# Designing a minibinder against ribosomal protein bL9

A phenylalanine on a short helix, flanked by a tyrosine, an asparagine and a lysine, marks this site on large ribosomal subunit protein bL9 from Campylobacter concisus. Every structure here, like every gain, loss and tie, is a computational estimate rather than a measurement.

Target sequence: MKVLLIKDVKGLGKAGEIKEVKDGYGNNFLIGKGFAKAATPDVLRQYEAAQKRKAEELKYEIANLEKLKEELAKVTVVVKKTLGANGSLFGSVSKEEIAAELEKTHHLVVEKKAIDLDTHLKAVGLYDVSIKLGHSINATLKVDVQGE

Starting binder, 67 residues: MRERRRELLRRRRRVLRQRRGVRREYFEQVRSGAANEFTREQFEYAMKMFDEDLAEIDAELAAVDAQ

At the outset, the binder's first helix lies along target Lys22, Gly24, Tyr25 and Asn28, while its second covers that phenylalanine, target Phe29, and reaches target Lys33 and Phe35. All edits are to the binder. Each mutant is built from, and compared with, the best design so far, called the working design.

## 1. Position 50

Histidine in place of Phe50 is predicted to rank below the working design. Phe50, on the second helix, rests against target Phe29 and Lys33. Histidine keeps Lys33 and hydrogen-bonds to the backbone of target Asn28, but leaves Phe29, and binder Val22 and Gln29 also lose contacts. The new bond apparently cannot repay the lost nonpolar packing.

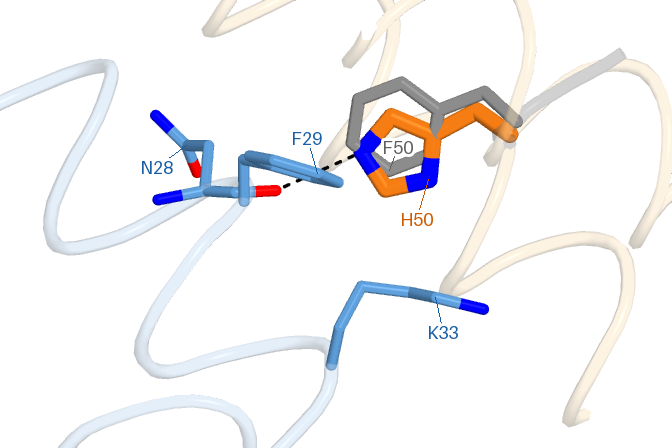
Histidine in place of Phe50 near target Asn28, Phe29 and Lys33, with the old side chain gray, the new one orange and target residues blue. Throughout, dashed lines are the polar contacts of just the one model drawn; some don't hold up in repeat predictions, and the text doesn't count them.

## 2. Positions 18 and 25

Leucines in place of Gln18 and Glu25 yield a much looser predicted binder, with no reliable placement on the target. Both sit on the first helix, where Gln18 touches target Asn28 and Glu25 hydrogen-bonds to the backbone of target Gly24 and Tyr25. Leucine cannot make those bonds, a plausible cause, though the edits are not separated.

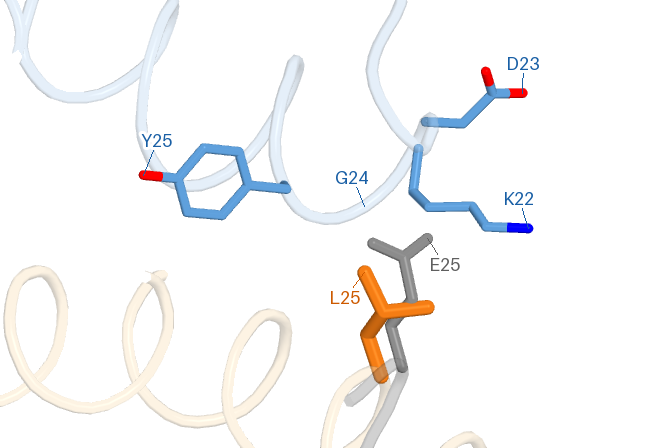
Leucine in place of Glu25, with target Lys22, Asp23, Gly24 and Tyr25.

## 3. Position 21

Valine in place of Gly21 stabilizes the modelled complex. Glycine, on the first helix, only grazes target Asn28, whereas valine sits against it, probably filling empty space. Binder Gln42 gains a hydrogen bond to the backbone of target Gly11, although binder Val22 loses target Asn28 and Phe50 loses target Lys33. This mutant becomes the working design.

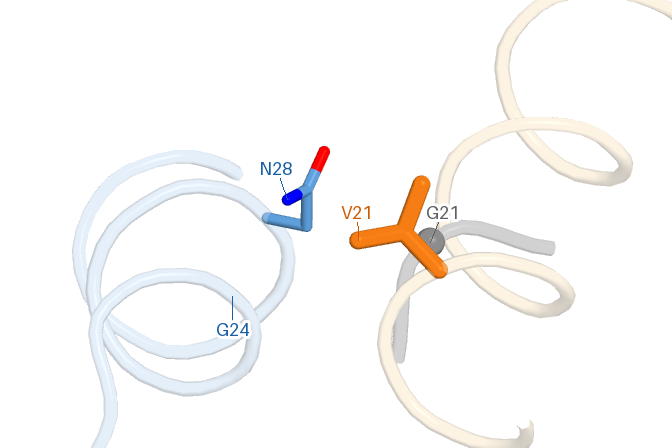
Valine in place of Gly21, with target Gly24 and Asn28.

## 4. Position 25

In short, the prediction for tryptophan in place of Glu25 is much worse. The model can no longer dock the binder with confidence. Glutamate's carboxylate suits the backbone NH groups at the start of the target helix, with the positive target Lys22 alongside. A bulky, uncharged ring presumably cannot take over that role.

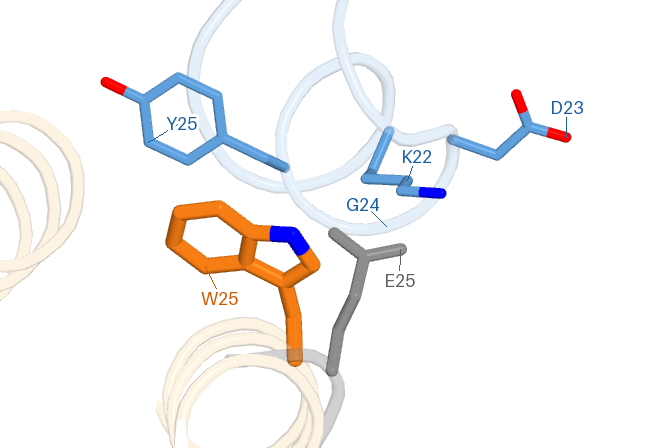
Tryptophan in place of Glu25, with target Lys22, Asp23, Gly24 and Tyr25.

## 5. Positions 13 and 49

Alanine in place of Arg13, with valine in place of Met49, is computed to rank above the working design. Position 13 has no lasting target contact either way. On the second helix, methionine reaches target Phe29, Lys33 and Phe35, while valine touches only Phe29. Binder Val22 regains target Asn28 and Phe50 regains target Lys33. A compact side chain may let its neighbours settle, but neither edit is tested alone. Both are carried forward.

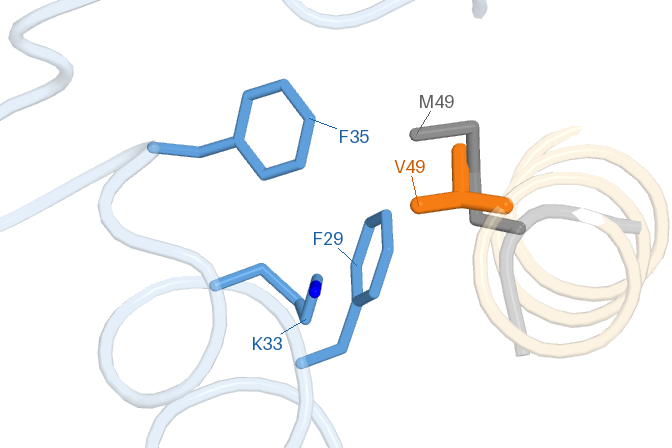
Valine in place of Met49, with target Phe29, Lys33 and Phe35.

## 6. Positions 41 and 46

Arginine in place of Glu41 and glutamate in place of Ala46 give a far weaker predicted binder whose position is uncertain. In the working design, Glu41 touches target Gly11 and Ala46 lies against target Phe29. Glutamate may force a charge against that ring, and arginine may be repelled by target Lys10; either could be responsible.

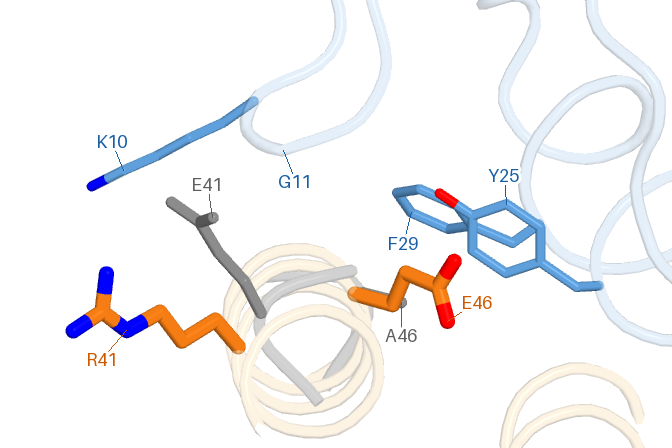
Glutamate in place of Ala46 and arginine in place of Glu41, laid onto the earlier pose, with target Lys10, Gly11, Tyr25 and Phe29.

## 7. Positions 18 and 41

Glutamate in place of Gln18, with threonine in place of Glu41, leaves the computed stability of the complex about unchanged. Glutamate, similar in shape to glutamine, still meets target Asn28. Threonine keeps target Gly11 and adds Lys10. Both positions seem tolerant, unless the effects cancel. Neither edit is kept.

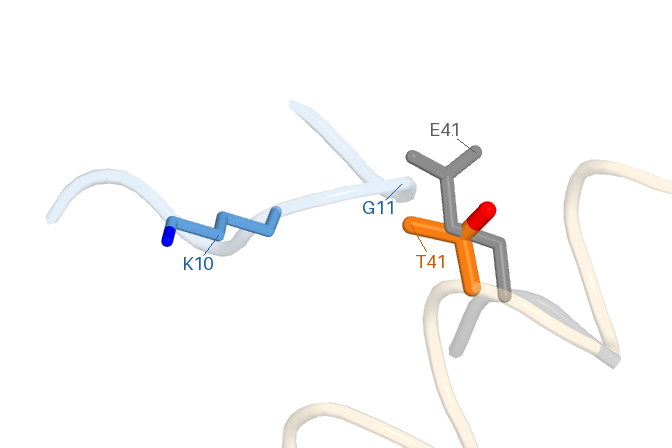
Threonine in place of Glu41, with target Lys10 and Gly11.

## 8. Positions 25 and 29

The predicted verdict on arginine in place of Glu25 and leucine in place of Gln29 is far worse. No dependable complex emerges. Both original residues touch target Lys22. Arginine would bring positive charge beside that lysine and give up the carboxylate that accepts the backbone hydrogen bonds. The leucine's share is unknown.

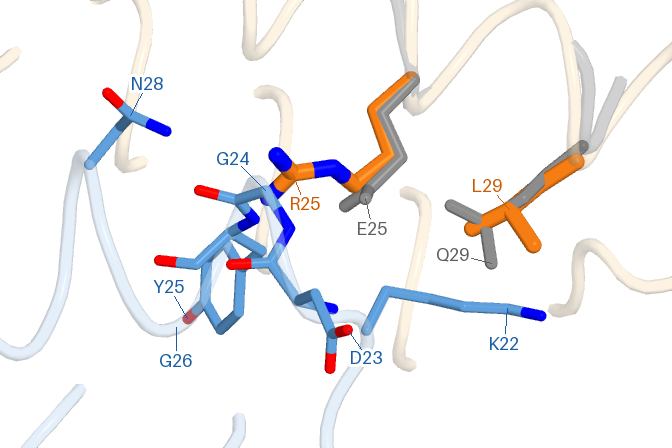
Arginine in place of Glu25 and leucine in place of Gln29, laid onto the earlier pose, with target Lys22 through Gly26 and Asn28.

## 9. Positions 22, 25 and 42

A mutant with isoleucine in place of Val22, arginine in place of Glu25 and asparagine in place of Gln42 falls far below the working design in prediction, without a trustworthy pose. Val22 normally meets target Tyr25 and Asn28, where isoleucine adds bulk. Asparagine may be too short for Gln42's bond to target Gly11. Losing Glu25 could be enough by itself, so little follows about the other edits.

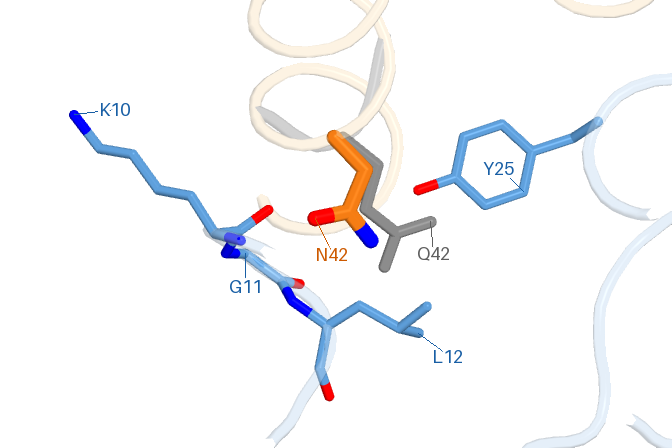
Asparagine in place of Gln42, laid onto the earlier pose, with target Lys10, Gly11, Leu12 and Tyr25.

## 10. Positions 6, 21 and 36

Glutamate in place of Arg6, alanine in place of Val21 and aspartate in place of Asn36 yield a looser predicted binder. Positions 6 and 36 stay clear of the target. Alanine still touches target Asn28, but binder Glu41 and Gln42 lose their packing against target Gly11, and Phe50 loses target Lys33. The smaller residue at 21 is the likeliest cause, being the only edit at the interface.

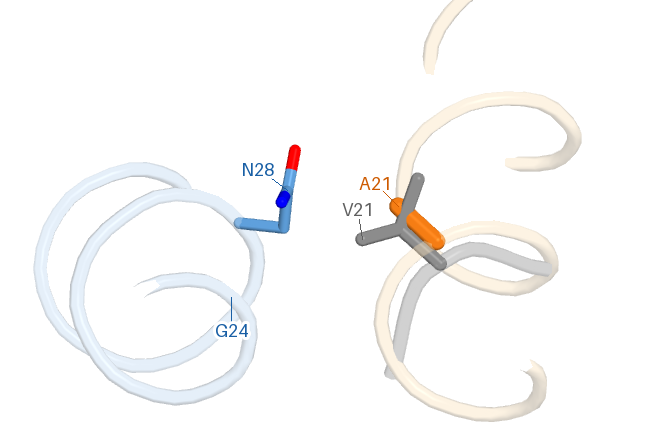
Alanine in place of Val21, with target Gly24 and Asn28.

## 11. Position 43

Tyrosine in place of Phe43 has essentially no effect on the modelled stability of the complex. Neither ring, on the second helix, makes steady contact with the target, so the added hydroxyl probably has nothing there to engage. The working design stays as it is.

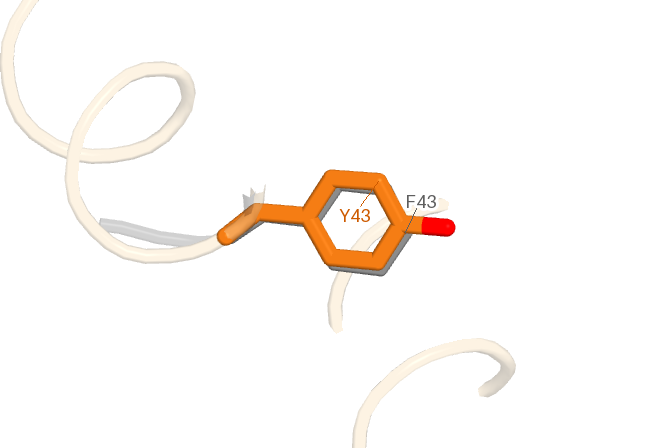
Tyrosine in place of Phe43, with no target residue close enough to draw.

## 12. Position 21

In a word, alanine in place of Val21 is predicted to be worse. Contact with target Asn28 survives, but binder Gln42 no longer nestles against target Gly11 and Leu12. This isolates an edit from mutant 10, and suggests that valine's branched bulk helps seat Gln42 on the neighbouring helix.

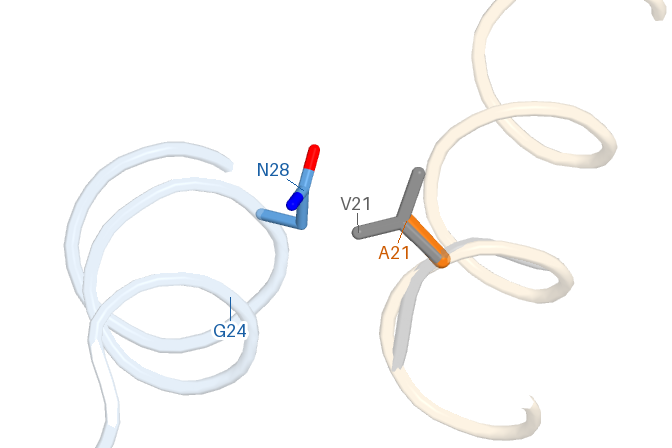
Alanine in place of Val21, with target Gly24 and Asn28.

## 13. Position 42

Methionine in place of Gln42 is computed to rank far below the working design. Glutamine hydrogen-bonds to the backbone of target Gly11 and fits against target Gly11, Leu12 and Tyr25. Methionine retains only Tyr25, and binder Glu41 loses Gly11 too. The side chains are similar in length, so the amide appears to be what holds this target loop.

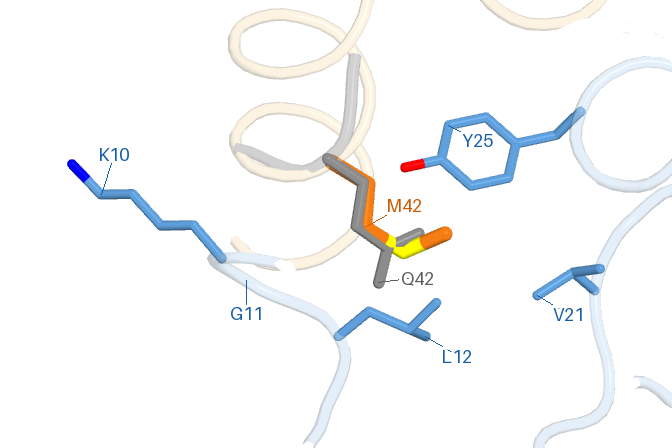
Methionine in place of Gln42, with target Lys10, Gly11, Leu12, Val21 and Tyr25.

## 14. Positions 22, 45 and 49

Arginine in place of Val22, tryptophan in place of Tyr45 and leucine in place of Val49 make a much looser predicted binder that cannot be placed reliably. Tyr45 spans target Val9, Lys10 and Phe29, Val49 also meets Phe29, and Val22 meets target Tyr25 and Asn28. Every replacement is larger, so crowding is plausible, but no single edit can be blamed.

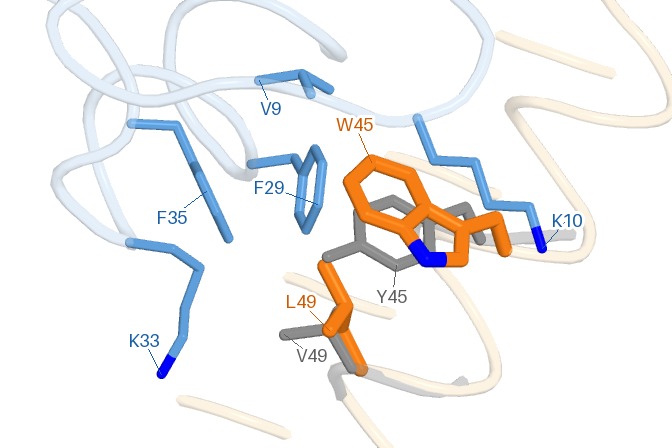
Tryptophan in place of Tyr45 and leucine in place of Val49, laid onto the earlier pose, with target Val9, Lys10, Phe29, Lys33 and Phe35.

## 15. Positions 22 and 49

Alanine in place of Val22, with isoleucine in place of Val49, strongly destabilizes the modelled complex and leaves its arrangement in doubt. Alanine could open a gap beside target Tyr25 and Asn28, while isoleucine could fit poorly against target Phe29. Size alone is a weak explanation at 49, since the longer methionine docks in the starting design.

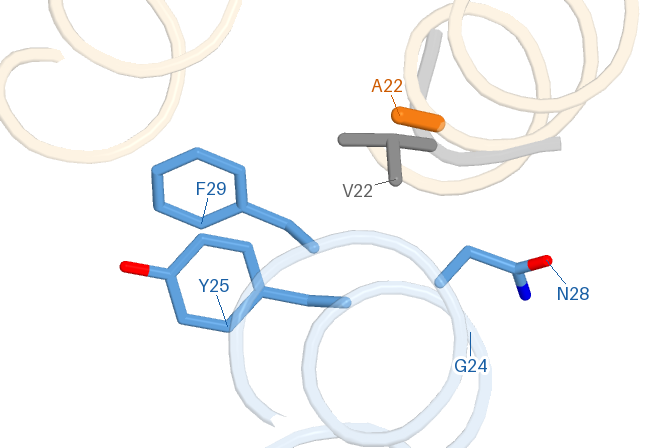
Alanine in place of Val22, laid onto the earlier pose, with target Gly24, Tyr25, Asn28 and Phe29.

## 16. Positions 38, 41 and 43

Taken together, glutamate in place of Phe38, valine in place of Glu41 and tyrosine in place of Phe43 are predicted to be better. Position 38 only brushes target Gly11 before and after, and 43 remains out of contact. Valine keeps target Gly11 and adds Lys10, but so does threonine in the neutral mutant 7, so the contacts do not fully explain the gain. Tyrosine alone is neutral, pointing toward 38, 41 or the combination. All three edits join the working design.

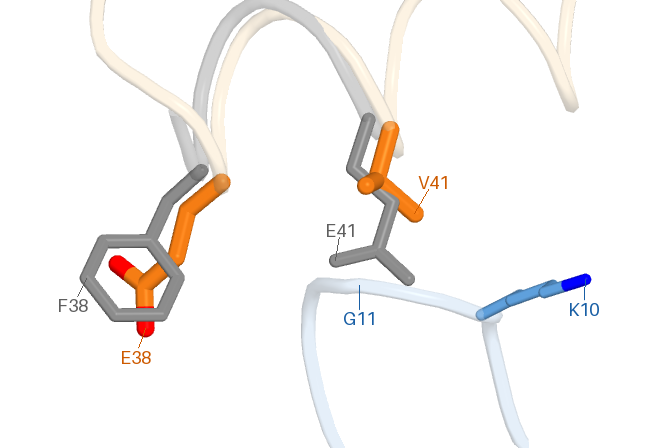
Valine in place of Glu41 and glutamate in place of Phe38, with target Lys10 and Gly11.

## 17. Position 46

Lysine in place of Ala46 puts the binder far below the working design in prediction. The modelled pose changes: position 46 leaves target Phe29 for target Ala123 and a hydrogen bond to the backbone of target Val124. As with glutamate in mutant 6, a long charged side chain probably cannot fit where alanine meets the ring.

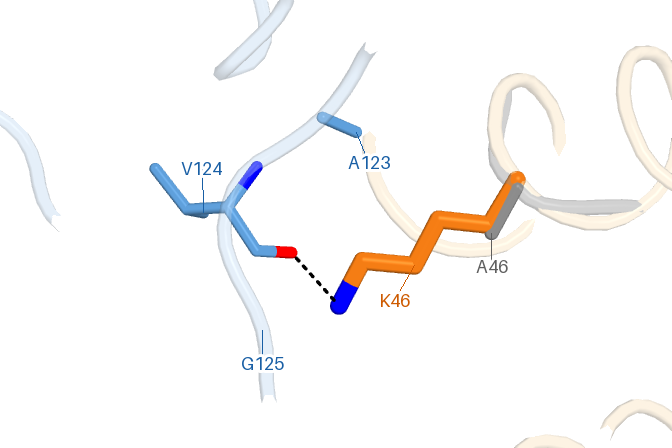
Lysine in place of Ala46, with the old binder laid onto the new pose near target Ala123, Val124 and Gly125.

## What the target wants

The best design is mutant 16, which carries Ala13, Val21, Glu38, Val41, Tyr43 and Val49. It is predicted to bind far better than the start, with a confidently modelled interface.

Final binder: MRERRRELLRRRARVLRQRRVVRREYFEQVRSGAANEETRVQYEYAMKVFDEDLAEIDAELAAVDAQ

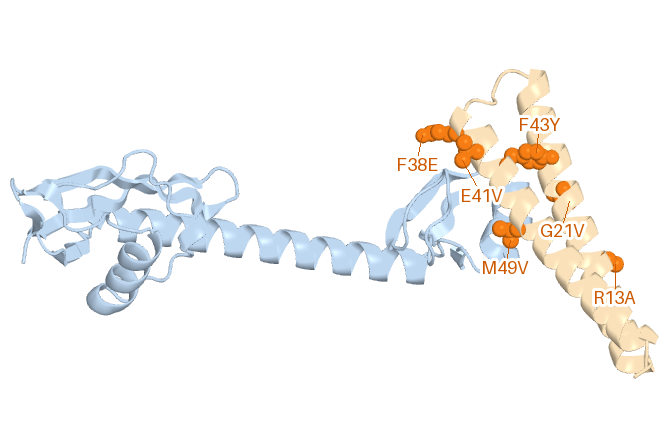
The whole final complex, with the target pale blue, the binder pale orange and side chains that differ from the start as orange spheres.

The predictions favor polar anchors on the target's backbone: binder Glu25 at target Gly24 and Tyr25, and binder Gln42 at target Gly11. Around target Phe29 they favor a close, largely nonpolar cover of binder Tyr45, a small Ala46, Val49 and an aromatic Phe50. Binder Asp53 keeps its salt bridge to target Lys33, though it is never varied.

Beside target Asn28, valine is preferred to glycine or alanine at binder position 21. Binder Val22 is worth retaining, although it is only changed alongside other edits. Positions 18, 41 and 43 appear more forgiving.

The predictions argue against replacing either anchor, putting long charged residues at 46, trading Phe50 for histidine, or enlarging several side chains at once where the binder meets the target's aromatic rings.